The surface this binder covers is a patch of beta strands and loops on a DUF1905 domain-containing protein from Cryobacterium. A tryptophan, a leucine, a methionine and several prolines offer nonpolar packing, while lysines supply positive charge.

Target sequence: MPAQEDYPQNIDTTFTATVTTERNSGWTCVVMPESGVFFGTRKPVKVAGTIDGHPFTATLLPMGDGTHMVPLKAALRKTIGKVIGDEAEVHLDQRFS

The starting design is a helical minibinder of 85 residues: SSEMEAFLRETKDFTEEDFLLYAMMKLLPGSDLDKASEFIDLLLRGVVGSARYREVFELVFGRQSKRAVERFFEYYEAFRRLKAQ

The two are predicted to dock like this:
């Protein structure tokens, strides 16, 4: 738990994940493994970074299992050229909440 | 759902934007992320008063299950009441 409210924070984490569909909504996303441990929360987390080298921001949404999903809007998916089943590399470098 | 009830108990820790996005993910099957973002933006800019939220929802999303829409707005109104406390 960040006890201080000094956002934004510099962070540095990289993960590879498969582009998939979130079960309830049908939204296209990638799931950040062990994100609850990394962020110290099971609440939404606003971040910035790159996906396949392209800059993005997103609100990461808790999945209920200790992970968060990274929602991928249509414009971002077109930019990175990825569809369901493809792997993408995500690097996060800032946390805003 | 039990996840939504847990989320509501911690309303002071969430922005309205965070709540809306999470609730749309959990309660509106088959929704579109880009449309969800548009709806949230319209609500947060204060363009639409609360009496017209359902009308704006139908303009942005089109057809949705009446039951799912009712549950979504029940939770959103609960959130707004709790946030105002």
């Amino acid at each position: 738990m960040p006890a201080q409210e000094d956002y934004p924070q510099n962070i540095d984490t990289t993960f590879t994940a498969t582009v998939t569909t979130e079960r309830n909504s049908g939204w296209t996303c990638v799931v950040m493994p062990e994100s609850g441990v990394f962020f110290g929360t099971r609440k939404p987390v606003k971040v910035a970074g790159t996906i396949d080298g392209h800059p993005f921001t997103a609100t990461l949404l808790p999945m209920g299992d200790g992970t968060h999903m990274v929602p991928l809007k249509a414009a971002l998916r077109k930019t990175i050229g990825k569809v369901i089943g493809d792997e993408a590399e995500v690097h996060l470098d800032q946390r805003f909440s | 759902s039990s996840e939504m009830e847990a989320f509501l108990r911690e309303t002071k820790d969430f922005t309205e934007e965070d709540f809306l996005l999470y609730a749309m993910m959990k309660l509106l099957p088959g929704s579109d992320l880009d449309k969800a973002s548009e709806f949230i933006d319209l609500l947060l800019r204060g363009v639409v008063g609360s009496a017209r939220y359902r009308e704006v929802f139908e303009l942005v999303f089109g057809r949705q299950s009446k039951r799912a829409v009712e549950r979504f707005f029940e939770y959103y109104e609960a959130f707004r009441r709790l946030k105002a406390q």

All the complexes described here are models, and the binding outcomes drawn from them are predictions, not measurements. Each variant is made from, and compared with, the best design so far, called the current lead.

Problem: What happens on swapping isoleucine 40 to threonine and leucine 43 to threonine in the binder's third helix?

Solution: The calculation favors this variant, which becomes the current lead. Neither position has a lasting contact with the target before or after becoming smaller and more polar. Elsewhere, binder Leu21 stops touching target Trp27. The contacts do not explain the gain.

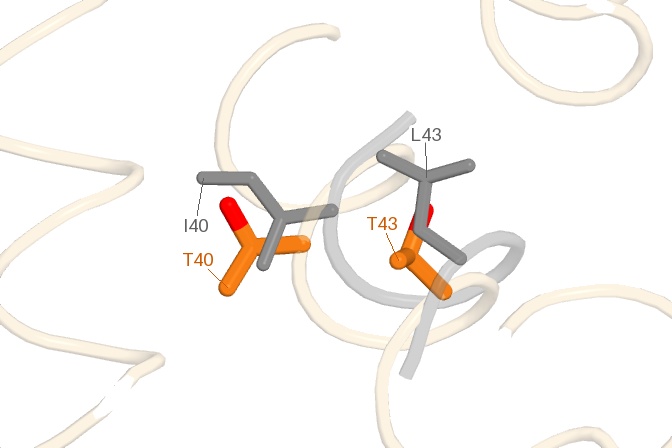
Isoleucine 40 to threonine and leucine 43 to threonine, with old side chains gray and new ones orange; target residues, blue in close-ups, are too distant to appear. Only one of the repeated predictions is pictured each time, with dashes for its possible hydrogen bonds; the text follows the consensus of the predictions, so the two can differ.

Problem: How does the binder fare with phenylalanine 14 to leucine, in its first loop, and methionine 24 to alanine, in its second helix?

Solution: Predicted binding is about the same, so the lead stays. Leu14 still rests against target Lys43 and Pro44, and Ala24 against target Trp27, although binder Glu10 loses its salt bridge to Lys43. Smaller side chains seem sufficient at both positions.

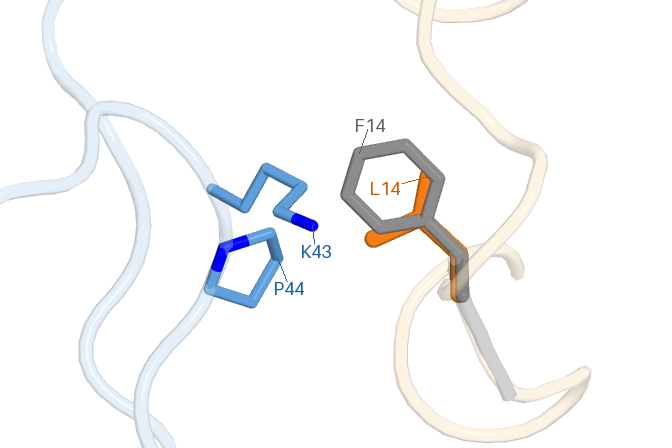
Phenylalanine 14 to leucine, beside target Lys43 and Pro44.

Problem: What follows from phenylalanine 7 to asparagine, glutamate 10 to phenylalanine, aspartate 32 to tyrosine and alanine 36 to isoleucine?

Solution: This variant is expected to be a weaker binder. In the first helix, position 7 leaves target Pro44, and Phe10 only grazes target Arg42 where glutamate paired with Lys43. Binder Tyr32 finds no stable partner, while Ile36 stays on target Trp27. Binder Asp13, Leu33 and Asp34 also lose interactions, so no single swap can be blamed.

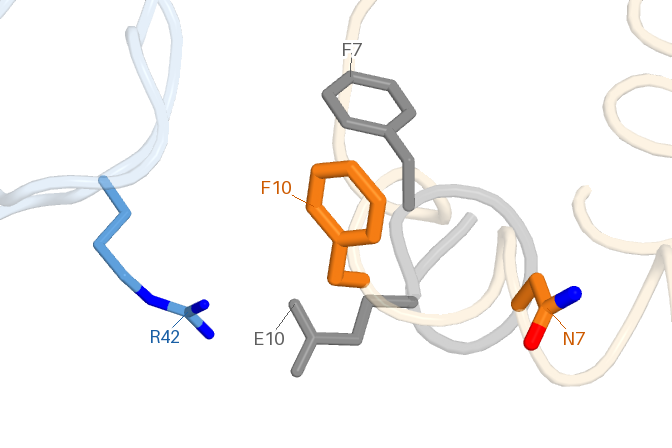
Glutamate 10 to phenylalanine and phenylalanine 7 to asparagine near target Arg42, with the old binder overlaid on the new pose.

Problem: Does aspartate 18 to glutamate, in the second helix, make a difference?

Solution: It is favored by the calculation and joins the lead. The longer side chain keeps its charge and still lies against target Pro44. The backbone of binder Asp13 gains a hydrogen bond to target Lys43, while binder Glu10 and Asp13 lose their salt bridges to that lysine and binder Phe7 leaves Pro44. The new bond may help, and the lost contacts appear dispensable.

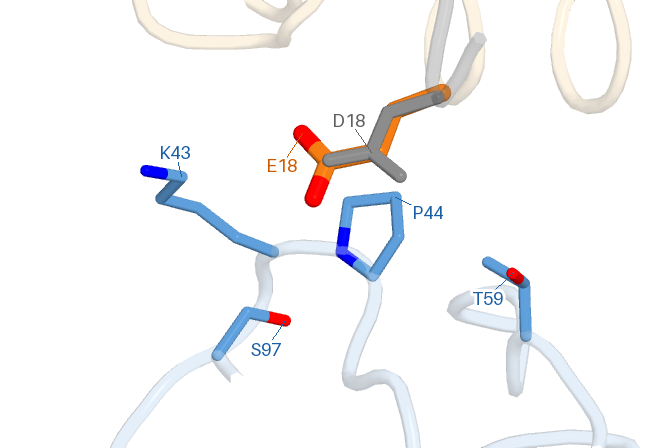
Aspartate 18 to glutamate, among target Lys43, Pro44, Thr59 and Ser97.

Problem: What does phenylalanine 14 to tyrosine do?

Solution: The calculation has no real preference, and the lead is unchanged. With its added hydroxyl, the ring still covers target Lys43 and Pro44, though the backbone bond from binder Asp13 to Lys43 disappears.

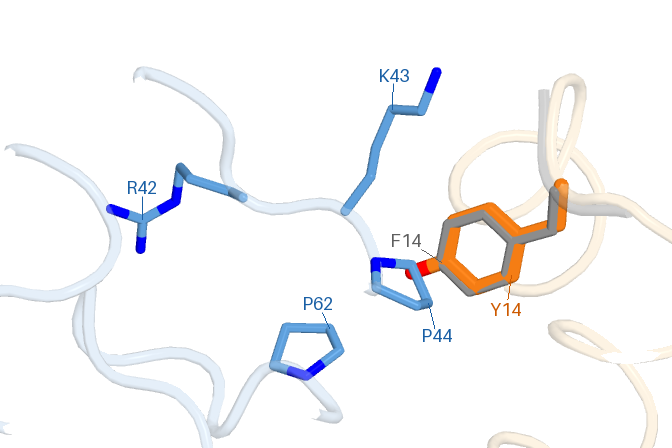
Phenylalanine 14 to tyrosine, with target Arg42, Lys43, Pro44 and Pro62.

Problem: What comes of combining aspartate 13 to glutamate, tyrosine 22 to phenylalanine, aspartate 34 to tryptophan and alanine 36 to tryptophan?

Solution: A much weaker binder is expected. Glu13 and Phe22 preserve the contacts with target Lys43 and Pro62, respectively. In the third helix, Trp34 gives up aspartate's packing against target Lys73 and its hydrogen bond to the target Ala74 backbone. Binder Trp36 reaches target Pro71 as well as Trp27, but binder Leu33 loses target Leu72. The bulky rings may disturb how this helix sits.

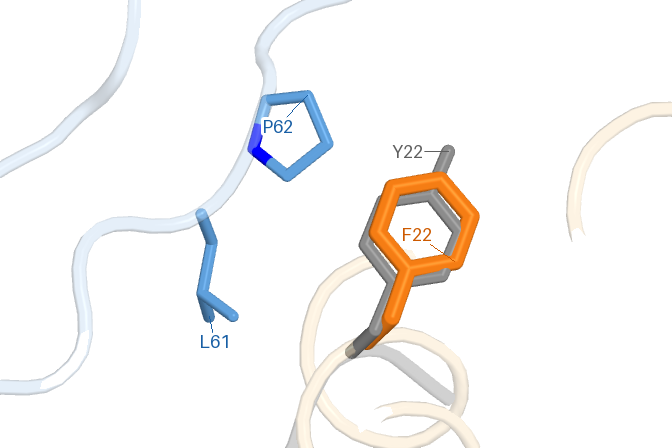
Tyrosine 22 to phenylalanine, beside target Leu61 and Pro62.

Problem: How do phenylalanine 14 to leucine and glutamate 18 to proline compare with the lead?

Solution: They come out about level and are not kept. Both new residues touch target Pro44, though position 14 leaves target Lys43. Binder Asp13 trades its backbone bond to Lys43 for a salt bridge, and the backbones of binder Met25 and Lys26 bond to target Asn24. An acid at position 18 is apparently not essential.

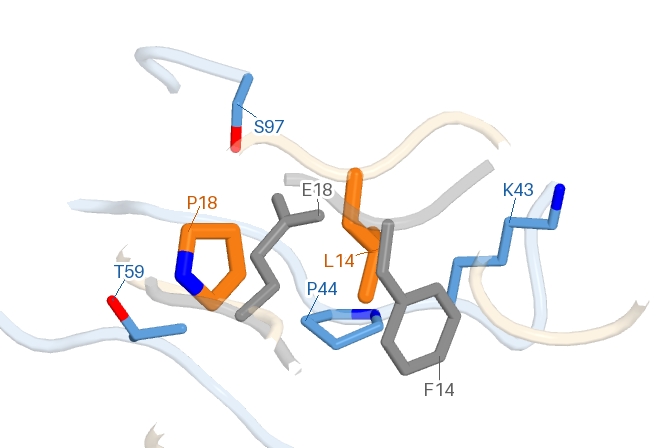
Phenylalanine 14 to leucine and glutamate 18 to proline, near target Lys43 and Pro44.

Problem: What is the effect of serine 31 to aspartate, in the second loop, together with aspartate 34 to glycine?

Solution: The calculation strongly disfavors the pair. Position 31 exchanges its hydrogen bonds to target Trp27 for a backbone bond with target Ser25. Gly34, having no side chain, loses target Lys73 and Ala74. New backbone bonds to target Asn24 evidently do not compensate, and either swap could be responsible.

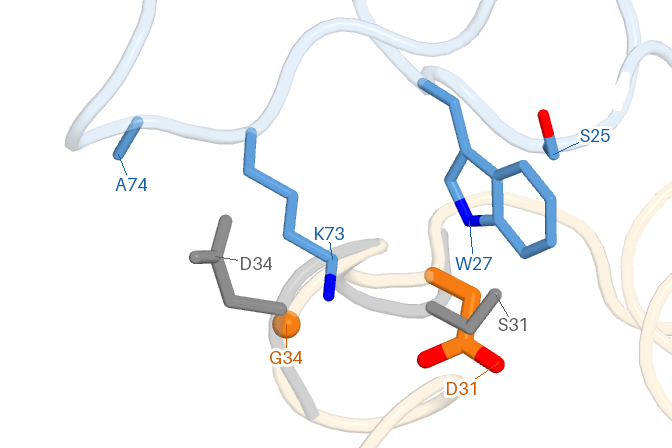
Serine 31 to aspartate and aspartate 34 to glycine, with target Ser25, Trp27, Lys73 and Ala74.

Problem: What about methionine 25 to valine, serine 31 to aspartate, leucine 33 to isoleucine and serine 37 to threonine?

Solution: Binding is predicted to be far weaker. Val25 loses target Glu22, Ile33 loses target Leu72, and Thr37 has no lasting partner. Asp31 merely brushes target Trp27, where serine formed hydrogen bonds, and binder Asp34 releases target Ala74. Despite new salt bridges and backbone bonds, the fit around the tryptophan probably suffers.

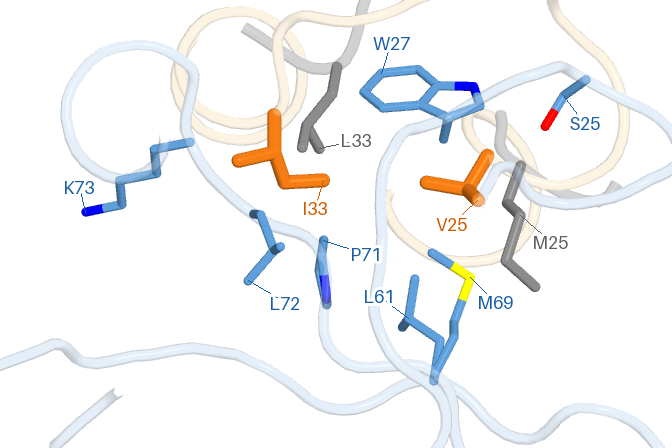
Methionine 25 to valine and leucine 33 to isoleucine, around target Trp27, Leu61, Met69 and Pro71.

Problem: How does the design respond to phenylalanine 14 to tyrosine, serine 31 to alanine, serine 37 to isoleucine and valine 47 to lysine?

Solution: A stronger binder is expected, and all four swaps pass into the lead. Ile37 lies against target Lys73, which serine hardly reached, and binder Glu18 gains a salt bridge to target Lys43. Ala31 loses serine's side-chain bond to target Trp27 but keeps the backbone bond. Tyr14 retains its partners, and position 47 still has none. Isoleucine may suit the lysine's hydrocarbon stem, but its contribution is not isolated.

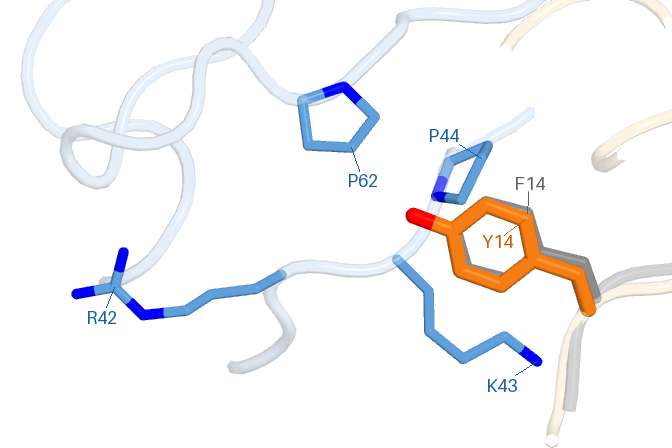
Phenylalanine 14 to tyrosine, near target Arg42, Lys43, Pro44 and Pro62.

Problem: What results from glutamate 17 to aspartate, leucine 21 to methionine, aspartate 34 to serine and alanine 36 to leucine?

Solution: This set is heavily disfavored by the calculation. Asp17 keeps the salt bridge to target Lys46 and Leu36 stays on target Trp27, but Met21 loses target Thr59 while retaining Leu61. Ser34 holds neither target Lys73 nor Ala74, and binder Leu33 slips off target Leu72. Removal of Asp34 is again a suspect.

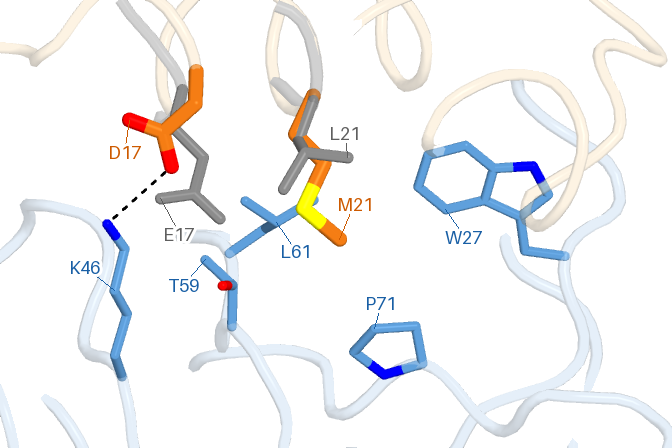
Leucine 21 to methionine and glutamate 17 to aspartate, with target Lys46, Thr59 and Leu61.

Problem: What happens with glutamate 17 to tryptophan, proline 29 to isoleucine, glycine 30 to serine and leucine 33 to valine?

Solution: The variant is expected to bind far more weakly, and its placement is too uncertain to assign contacts. In the lead, Glu17 pairs with target Lys46, Gly30 bonds to the target Ser25 backbone, and Leu33 sits against target Trp27. Losing the charge, reshaping the proline-glycine loop or shortening the leucine could each matter.

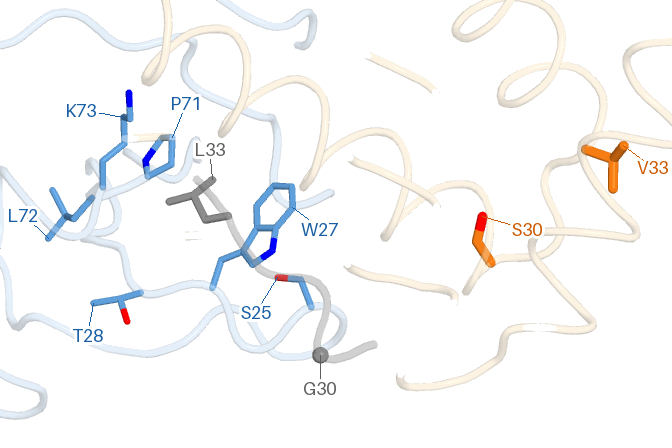
Leucine 33 to valine and glycine 30 to serine, overlaid on the earlier design's pose near target Ser25, Trp27 and Pro71.

Problem: How do aspartate 13 to serine and isoleucine 37 to arginine affect the design?

Solution: The calculation disfavors them. Ser13 keeps the backbone bond to target Lys43 but no longer packs against it, and binder Glu18 loses its salt bridge there. Arg37 leaves target Lys73 and only skims Thr59. Removing an acid and adding a base plausibly suits these lysines poorly.

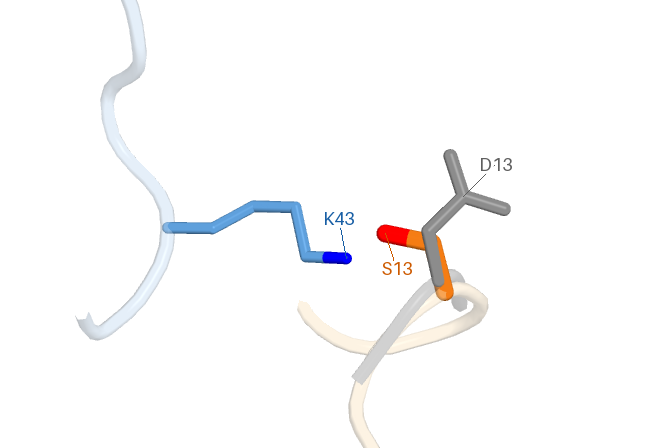
Aspartate 13 to serine, beside target Lys43.

Problem: Where do tyrosine 14 to asparagine and leucine 33 to methionine leave the binder?

Solution: Expected binding hardly changes, and the lead stands. Asn14 keeps target Pro44 but loses Lys43, as does the backbone of binder Asp13. Met33 keeps target Trp27, Pro71 and Leu72 but loses Lys73. Flexible, nonpolar methionine seems an adequate substitute, perhaps helped by new hydrogen bonds elsewhere to target Asn24 and Ser97.

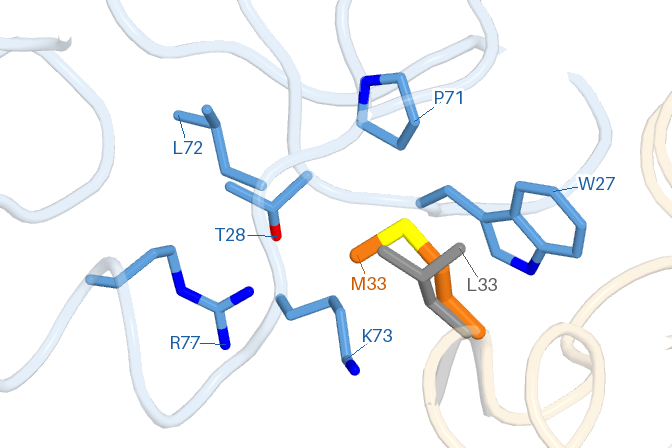
Leucine 33 to methionine, among target Trp27, Pro71, Leu72 and Lys73.

Problem: What does glutamate 18 to arginine do?

Solution: It is strongly disfavored, and the calculation finds no reliable arrangement for the complex. Glutamate touches target Pro44 and pairs with Lys43. Since neutral proline is tolerated in an earlier variant, the likelier trouble is a large positive side chain beside target Arg42 and Lys43, more than the missing acid.

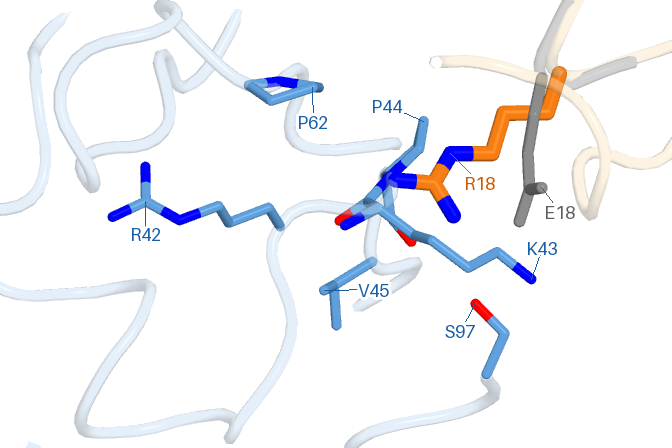
Glutamate 18 to arginine, overlaid on the earlier design's pose near target Arg42, Lys43 and Pro44.

Problem: What follows from leucine 21 to arginine and leucine 33 to arginine?

Solution: The prediction is a much weaker binder. Arg21 hydrogen-bonds to target Thr59 but leaves Leu61, and Arg33 keeps only target Trp27 and Pro71. Binder Asp34 and Ala36 lose their contacts too. Charged groups appear to be poor replacements for leucine on this largely nonpolar surface.

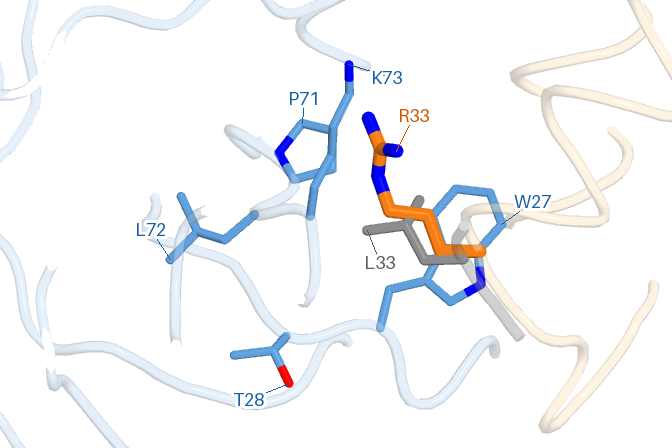
Leucine 33 to arginine, with target Trp27, Pro71, Leu72 and Lys73.

Problem: How does leucine 33 to glutamate fare alone?

Solution: This swap is disfavored by the calculation. Glu33 stays on target Trp27, bonds to the backbones of target Thr28 and Leu72, and forms a salt bridge with target Arg77. However, packing against target Pro71, Leu72 and Lys73 is gone, as is the salt bridge of binder Glu18. The polar gains probably cannot repay the lost packing and the cost of pulling a charge out of water.

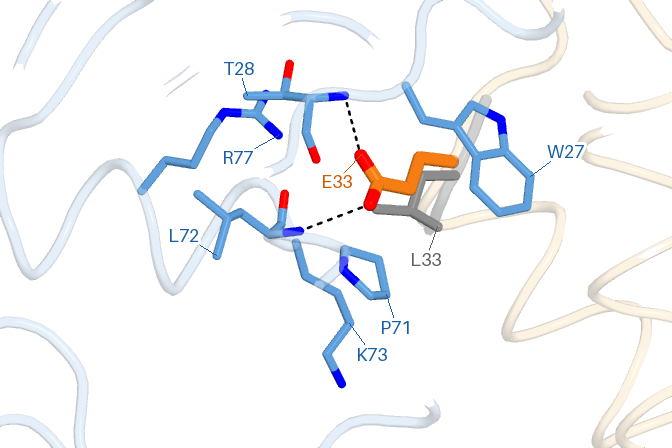
Leucine 33 to glutamate, near target Trp27, Thr28, Leu72 and Arg77.

Problem: What is the effect of methionine 25 to isoleucine, in the second helix?

Solution: Far weaker binding is expected. Ile25 keeps target Glu22, Trp27 and Met69 and adds contacts with Asn24 and Ser25, but misses Leu61. Binder Leu33 also loses target Lys73. Both side chains are nonpolar, so shape is the likely cause: isoleucine, like the valine tried earlier, is shorter and branches next to the backbone.

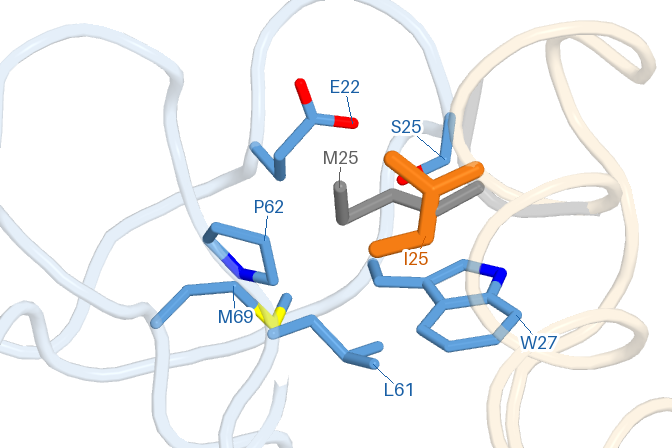
Methionine 25 to isoleucine, among target Glu22, Trp27, Leu61 and Met69.

Problem: What comes of methionine 24 to leucine, methionine 25 to leucine, lysine 26 to asparagine and leucine 33 to tyrosine?

Solution: The calculation disfavors the combination. Leu25 and Tyr33 retain their predecessors' partners, and the Leu25 and Asn26 backbones bond to target Asn24, but Leu24 now scarcely reaches target Trp27. Binder Glu17 and Glu18 lose their salt bridges, and binder Ile37 leaves target Lys73. Repacking the center may have loosened the edges.

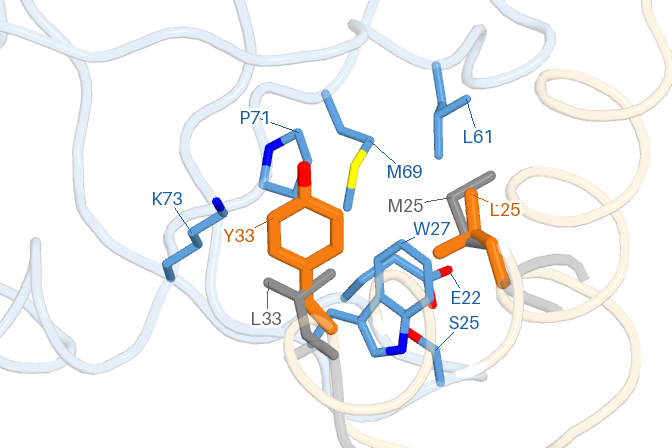
Methionine 25 to leucine and leucine 33 to tyrosine, with target Trp27, Leu61, Met69 and Pro71.

The best design is the lead carrying Tyr14, Glu18, Ala31, Ile37, Thr40, Thr43 and Lys47. Its interface is modeled with confidence, and it is expected to be a much stronger binder than the starting design.

Final sequence: SSEMEAFLRETKDYTEEEFLLYAMMKLLPGADLDKAIEFTDLTLRGKVGSARYREVFELVFGRQSKRAVERFFEYYEAFRRLKAQ

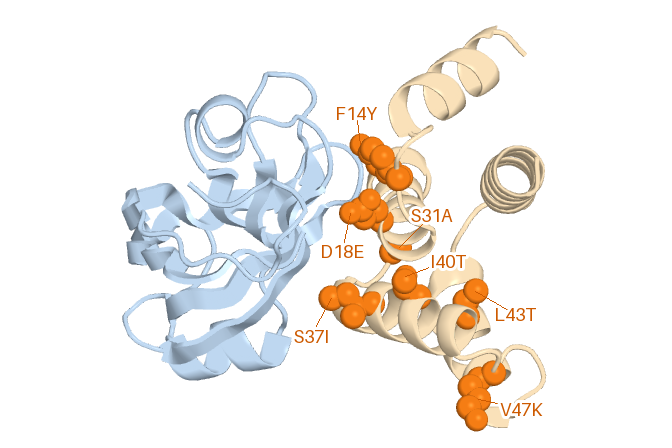
The whole final complex, with the target pale blue, the binder pale orange and side chains that differ from the start as orange spheres.

Against this target, the predictions favor a nonpolar center fitted around target Trp27. Binder position 25 does best with long, unbranched methionine, reaching target Leu61 and Met69. Position 33 suits leucine, or perhaps methionine, against target Trp27, Pro71 and Leu72. Binder Leu21 and Ala36 extend this packing, while small residues at 30 and 31 make backbone bonds to target Ser25 and Trp27. Positions 14 and 24 seem more forgiving.

At the edges, the predictions favor acids facing the target's lysines: binder Asp13 and Glu18 at Lys43, binder Glu17 at Lys46, and binder Asp34 at Lys73 and the Ala74 backbone, with the binder's nonpolar Ile37 alongside. The clearest things to avoid, each tested alone, are arginine at 18, isoleucine at 25 and glutamate at 33. Replacing Asp34, enlarging Ala36 or placing aspartate at 31 also looks risky, although those swaps appear only in combination with others.